Researcher: How does a nanobody grip a surface of strands and loops where amides and carboxylates lie among glycines and small nonpolar patches? That is the problem posed by this site on a bacterial AraC-type arabinose-binding/dimerisation domain-containing protein.

The target sequence: MKKFDLKQIETFGYAERQKNVFYEKPEFKIRIISLEAGEIIPECQMGSYVIFFCLEGKVAVNVNGQNTELGEQQLLVSEPGVYSMKTVEKSRLLGIQVKPIGARVLNEA

The starting nanobody: QVQLQESGGGLVQAGGSLRLSCAASGSPVSDYAVTWYRQAPGKQREWVATMFRSGSTFYASSVEGRFTLSRDNAKNTVYLQMNSLKPEDTAVYYCNLARAMVGYWGQGTQVTVSS

Predicted complex (target, then binder):
């Protein structure tokens, strides 16, 4: 088993965002995301269930054209889809991506 | 401005099949991720399946192996083939096309599966 202290995990800017993944398995990956006030995370196509937990601040999240706000100690669970984000204030998120059971890519039949 | 029209719903016996269509106008359907949602009376809307622009498909565990997404770019239409239908599949089915911060929705098509 592995234990992480989220307060001790370093975060990186958007250009190095892949370094924000601090634990990864074929079934899931976990990341910490730090965002400045008014920062925009552009469109991302997520082929997994996504869990976002707001550790600090407040973030507007769009999934497939649906908007919601995620504030401190609130958790969002959503399906595979098109995601984007915009912070309301300086924010810190825990992100977990979980592969859907039976997920597949269909080749031409 | 994209407009969507769903069709192909109806009444079918358990074990039967239906094919839902989502016809788009105003933009190529291939420019969007396509998602089907469904909603039964008194329940929250449920994710069913998503096809990304690449053609990669993902399905909810409740429909995996029974439902298949496909896309016909010449007809600007996305299909949901629903096989081995169960009473639990009874719902209004909605097509969603999404890109960036934009999502378009149809008005839905009713699917009723009788036992």
């Amino acid at each position: 088993m592995k234990k992480f202290d989220l307060k001790q995990i370093e975060t990186f800017g958007y250009a190095e965002r892949q370094k924000n993944v601090f634990y990864e398995k074929p079934e899931f990956k976990i990341r910490i995301i730090s965002l400045e006030a008014g920062e925009i995370i552009p469109e991302c196509q997520m082929g997994s269930y996504v869990i976002f937990f707001c550790l600090e601040g407040k973030v507007a999240v769009n999934v497939n054209g649906q908007n919601t706000e995620l504030g401190e100690q609130q958790l969002l669970v959503s399906e595979p889809g098109v995601y984007s984000m915009k912070t309301v204030e300086k924010s810190r998120l825990l992100g977990i991506q979980v592969k859907p059971i039976g997920a597949r890519v269909l080749n031409e039949a | 401005q994209v407009q969507l029209q769903e069709s192909g719903g109806g009444l079918v016996q358990a074990g039967g099949s239906l094919r839902l269509s989502c016809a788009a106008s105003g933009s190529p359907v291939s420019d969007y991720a396509v998602t089907w949602y469904r909603q039964a009376p008194g329940k929250q809307r449920e994710w069913v399946a998503t096809m990304f622009r690449s053609g990669s498909t993902f399905y909810a565990s409740s429909v995996e192996g029974r439902f298949t997404l496909s896309r016909d770019n010449a007809k600007n239409t996305v299909y949901l083939q629903m096989n081995s239908l169960k009473p639990e599949d009874t719902a209004v089915y909605y097509c969603n096309l999404a890109r960036a911060m934009v999502g378009y929705w149809g008005q839905g098509t009713q699917v009723t599966v009788s036992s």

Modeller: All structures and binding outcomes here are computational estimates, not measurements. Residues are numbered sequentially along each chain, without an antibody scheme. Each step modifies the best design so far and is compared with it.

Researcher: The binder's Phe52, in CDR2, lies against target Gln45, Met46, Gly47 and Gly81. What does F52L do?

Modeller: Predicted affinity increases, and Leu52 is carried forward. It keeps only the Gln45 and Gly81 contacts, but binder Thr50 and Arg53 now pack against target Pro80 and Gln45, and binder Tyr37 hydrogen-bonds to target Gln66. The smaller side chain may let its neighbours settle closer.

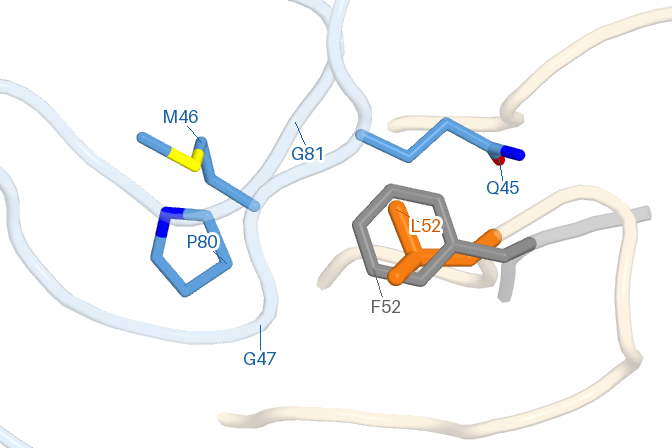
F52L, with the old side chain gray, the new one orange, and target residues including Gln45 and Gly81 blue. The close-ups each come from a single predicted structure, whose polar contacts are dashed; some don't hold up in repeat predictions, and the text doesn't count them.

Researcher: And T35L in CDR1, where threonine hydrogen-bonds to target Asn64?

Modeller: It is expected to hurt, so Thr35 stays. Leucine touches Asn64 but cannot replace the hydroxyl's bond. Despite new CDR3 contacts, bonds to target Glu79 and Gln66 also disappear, suggesting a disturbed polar network.

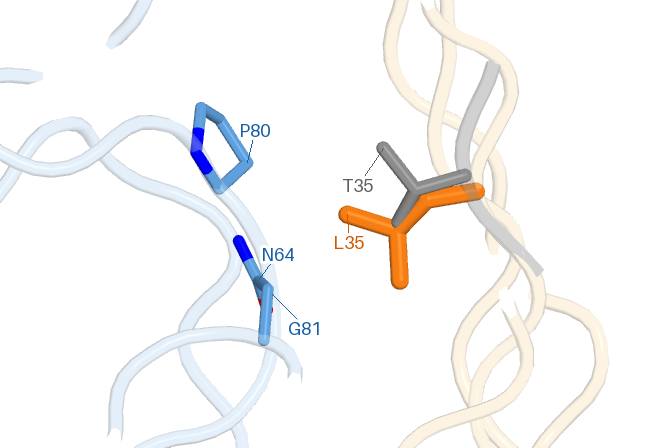
T35L beside target Asn64, Pro80 and Gly81.

Researcher: In CDR3, Met101 rests on target Asn62 and Lys86. How does M101W fare?

Modeller: Computed binding goes up, making this the best design so far. Tryptophan retains both contacts and adds target Ala60, Val61, Ser84 and Met85. Its broad, rigid ring probably covers these strands better than a narrow, flexible methionine.

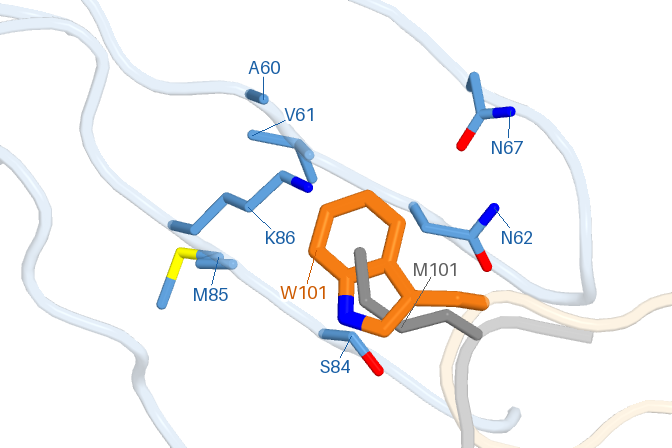
M101W with target Ala60, Val61, Asn62, Ser84, Met85 and Lys86.

Researcher: What about F58Y, at a CDR2 ring that contacts target Gly47?

Modeller: Predicted affinity is about the same, and the substitution is not kept. Tyrosine also reaches target Pro80, apparently to little benefit.

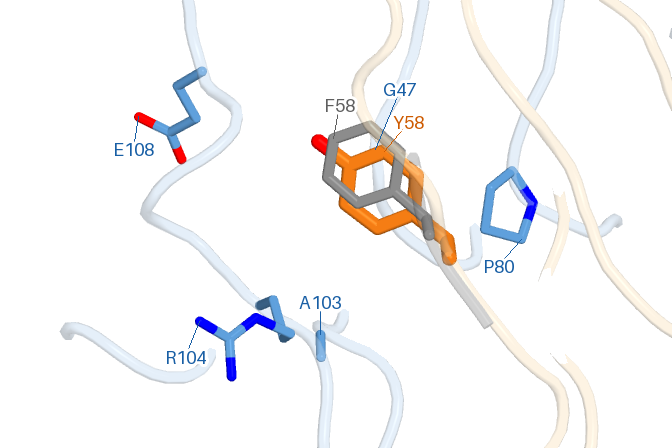
F58Y near target Gly47, Pro80 and Ala103.

Researcher: Val34 in CDR1 has no consistent target contact. Does V34T matter?

Modeller: Computed binding holds level, so valine remains. Threonine finds no stable partner on the target either, which may explain the indifference.

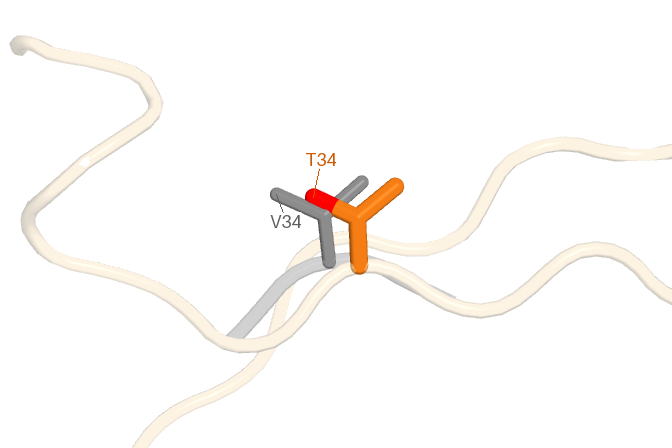
V34T, with no target residue close enough to draw.

Researcher: Ala98 in CDR3 sits against target Asn64. What follows from A98G?

Modeller: Predicted affinity decreases sharply, and alanine stays. Glycine only grazes target Asn64 and Val82, while binder Tyr37 loses its hold on target Glu79. The methyl group likely fills a small space and may also restrain the loop.

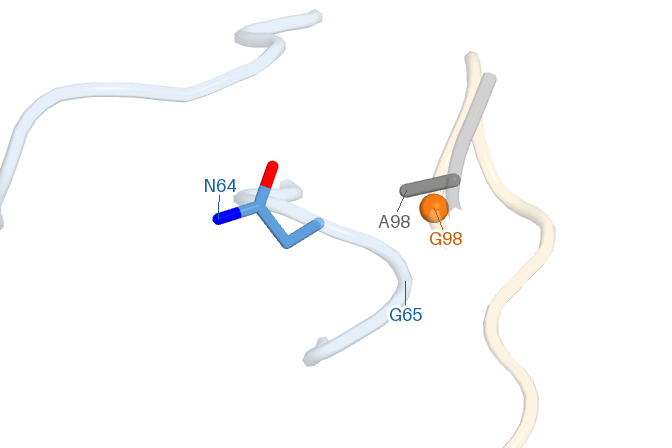
A98G beside target Asn64 and Gly65.

Researcher: Take A33L in CDR1 with T50S, L52G and R53L in CDR2. What do the old residues touch, and what happens?

Modeller: Ala33 brushes target Gln45 and Val82, Thr50 bonds to target Pro80's backbone, and Leu52 meets target Gln45 and Gly81. Arg53 forms a salt bridge with target Glu43 and also holds Gln45. The combination is predicted to bind far worse and is dropped. No reliable arrangement of the complex emerges, and no single substitution can be blamed.

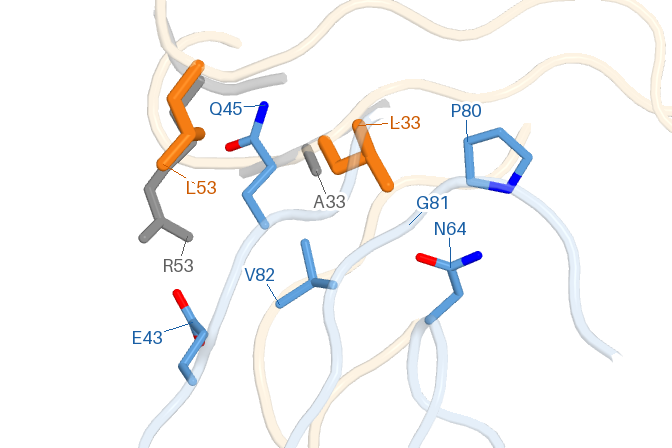
A33L and R53L with target Glu43, Gln45 and Val82.

Researcher: Ala100 in CDR3 touches target Glu43 and hydrogen-bonds to it through the backbone. And A100S?

Modeller: There is little change in computed binding, so Ala100 remains. Serine preserves those contacts and adds a hydrogen bond to target Ser84, which perhaps only repays the cost of taking its hydroxyl out of water.

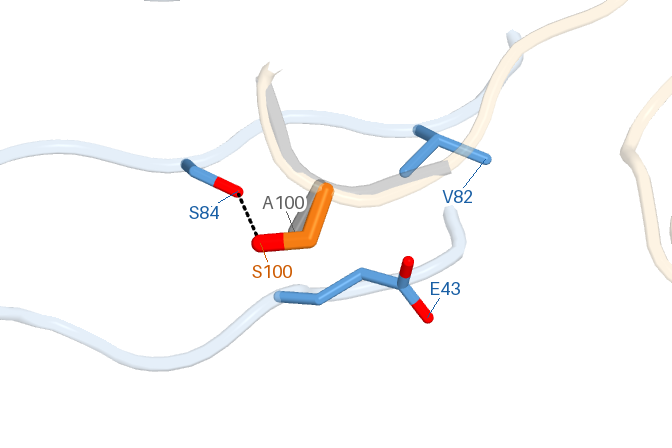
A100S near target Glu43, Val82 and Ser84.

Researcher: What does L52K do where the binder's leucine meets target Gln45 and Gly81?

Modeller: It is expected to hurt badly, and leucine stays. The complex cannot be placed with confidence, so contacts offer no explanation. Partly burying a charge is one plausible cost.

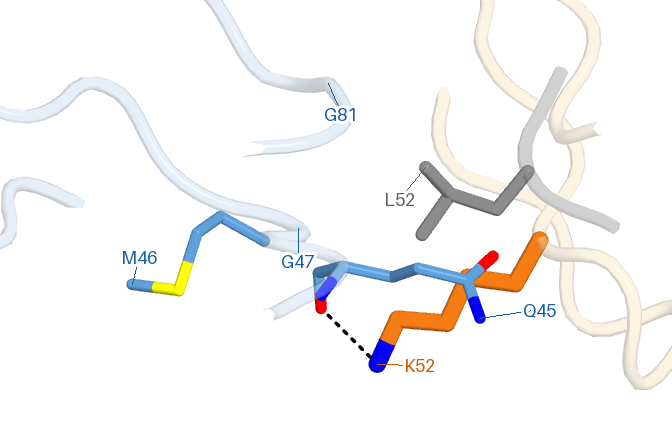
L52K with target Gln45, Met46, Gly47 and Gly81.

Researcher: Now A33V and V34T in CDR1, with S54N and F58Y in CDR2. Ala33 skims target Gln45 and Val82, Phe58 contacts target Gly47, and the other two lack steady partners.

Modeller: This design is predicted to bind better, and all four are carried forward. Val33 nestles against target Gln45, Gly81 and Val82, and Tyr58 adds target Pro80, while Thr34 and Asn54 remain unengaged. Fuller packing by Val33 is a reasonable guess, since V34T and F58Y were each neutral alone, but no step isolates it.

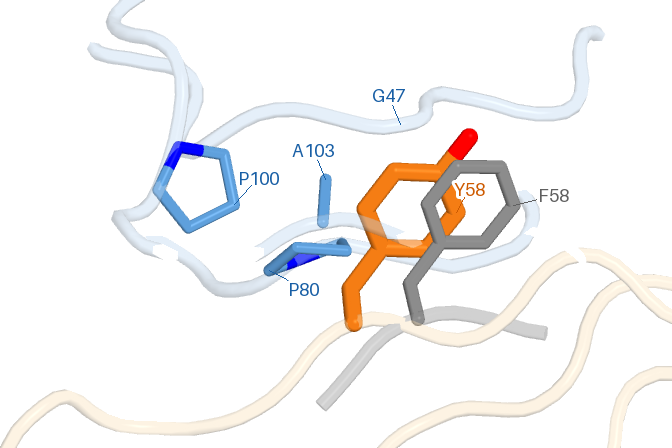
F58Y with target Gly47, Pro80, Pro100 and Ala103.

Researcher: Gly103 in CDR3 hardly reaches target Asn64 and Gly65. What about G103R?

Modeller: Computed binding goes down steeply, so glycine is retained. Arginine lies against target Gly65 and bonds to its backbone, while binder Trp101 loses target Val61. These contacts do not explain so large a drop; the loop may need glycine's size or flexibility.

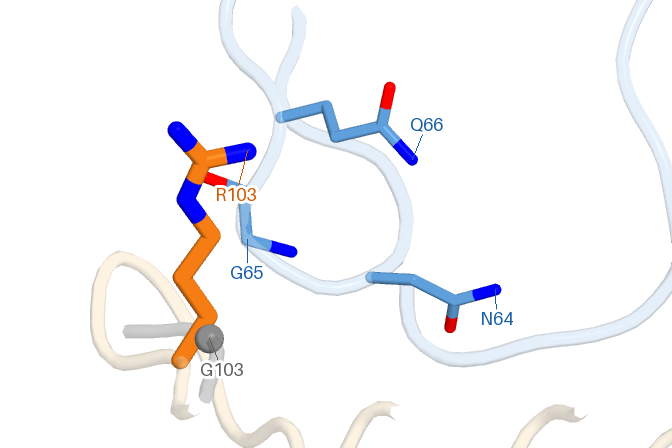
G103R beside target Asn64, Gly65 and Gln66.

Researcher: Suppose V33A, T57I, Y58F and G103A come together, across the binder's three CDRs?

Modeller: Beforehand, Val33 contacts target Gln45, Gly81 and Val82, and Tyr58 covers target Gly47 and Pro80. Thr57 just brushes target Val105, as Gly103 does target Asn64 and Gly65. Predicted affinity decreases, and the set is discarded. Ile57 engages target Arg104 and Leu106, and Phe58 adds target Pro100 and Ala103, but Ala33 makes only faint contact and binder Trp101 loses target Val61. The losses may outweigh the gains, though the four effects cannot be separated.

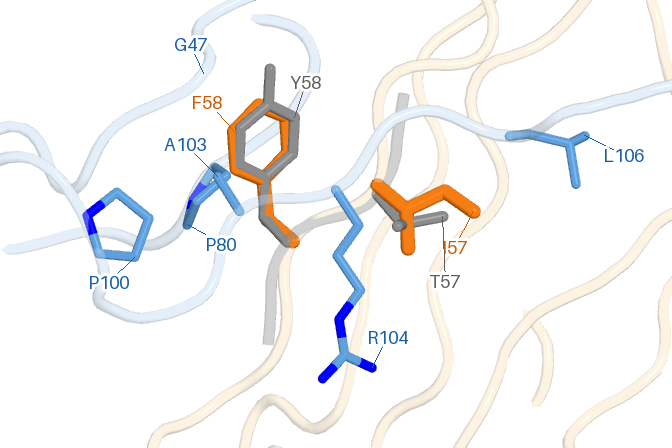
Y58F and T57I with target Gly47, Pro80, Arg104 and Leu106.

Researcher: Asn96 in CDR3 hydrogen-bonds to the backbone of target Asn64. How does N96D compare?

Modeller: It is predicted to bind much worse, so Asn96 stays. That bond vanishes, along with binder Tyr37's bonds to target Gln66 and Glu79. Aspartate lacks the amide's hydrogen-bond donor, and its charge may be unwelcome near Glu79.

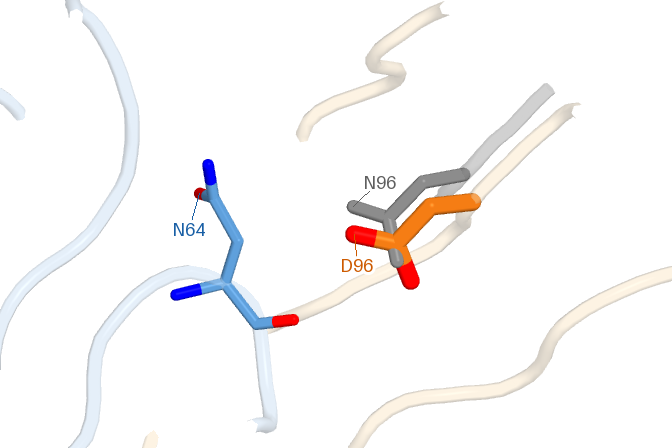
N96D beside target Asn64.

Researcher: And Y59E, where the CDR2 tyrosine makes glancing contact with target Pro100?

Modeller: Predicted affinity is essentially unchanged, and Tyr59 remains. Glutamate forms a salt bridge with target Arg104, but competition from water may leave little net benefit.

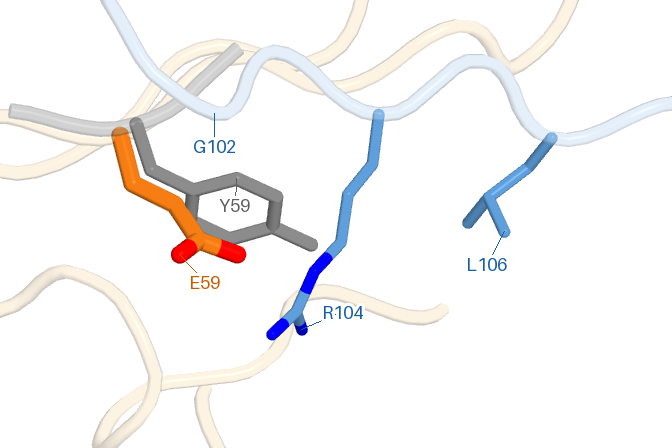
Y59E near target Gly102, Arg104 and Leu106.

Researcher: Binder Arg53 pairs with target Glu43 and holds target Gln45 by packing and a backbone bond. What does R53H do?

Modeller: Computed binding goes down, so arginine is kept. Histidine preserves the Gln45 contacts and adds a hydrogen bond there, but the salt bridge is gone. Arginine's reach and charge probably matter more.

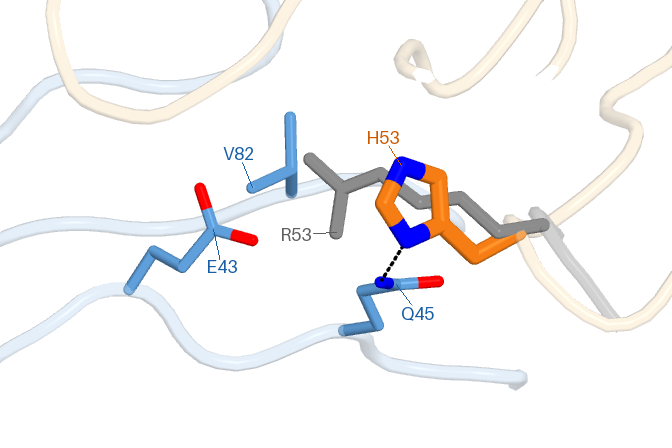
R53H with target Glu43, Gln45 and Val82.

Researcher: Consider L52N, R53G, S56D and Y59S in CDR2. Leu52 and Arg53 lean on target Gln45, Arg53 also pairs with target Glu43, Ser56 has no regular partner, and Tyr59 grazes target Pro100.

Modeller: Together they are expected to hurt greatly, and none is kept. Asn52 scarcely reaches Gln45, Gly53 retains only the backbone bond, and Ser59 stays marginal. Asp56 gains target Val105 and Leu106. Lost packing and charge pairing are likely causes, although the blame cannot be divided.

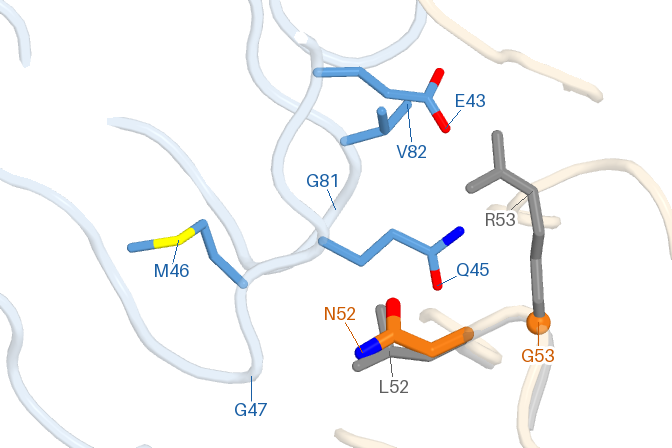
L52N and R53G near target Glu43, Gln45 and Gly81.

Researcher: Which design is best overall?

Modeller: The one carrying A33V, V34T, F52L, S54N, F58Y and M101W. It is predicted to bind far better than the start, with a confidently modelled interface.

Its sequence: QVQLQESGGGLVQAGGSLRLSCAASGSPVSDYVTTWYRQAPGKQREWVATMLRNGSTYYASSVEGRFTLSRDNAKNTVYLQMNSLKPEDTAVYYCNLARAWVGYWGQGTQVTVSS

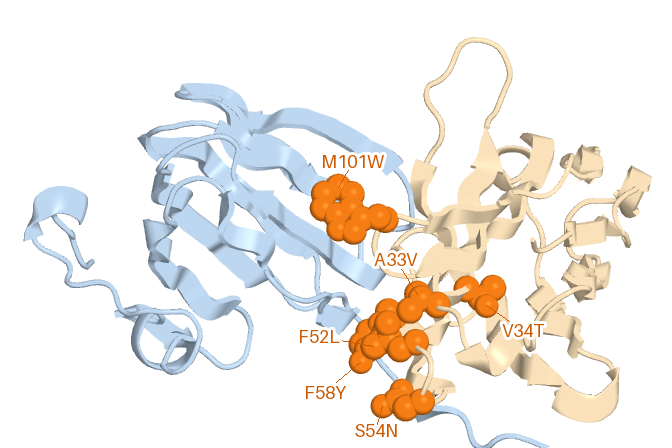
The whole final complex, with the target pale blue, the binder pale orange, and side chains that differ from the start as orange spheres.

Researcher: What does this target want from a binder?

Modeller: The predictions favor an intact polar network around target Asn64, Gln66 and Glu79, supplied by the binder's Thr35 and Tyr37 hydroxyls and Asn96 amide, with Ala98's methyl alongside. They also favor a broad aromatic at binder position 101, across the target's strands, and a long positive side chain at 53, facing target Glu43.

Moderate nonpolar side chains at binder 52, and possibly 33, suit the patch around target Gln45. Binder Trp47, Thr50 and Tyr58 surround target Pro80, though phenylalanine serves about equally at 58.

To preserve predicted affinity, avoid leucine at binder position 35, lysine at 52, histidine at 53, aspartate at 96, glycine at 98 and arginine at 103. An extra hydrogen bond or salt bridge need not help, so the predictions favor improving the fit while keeping the existing polar partners.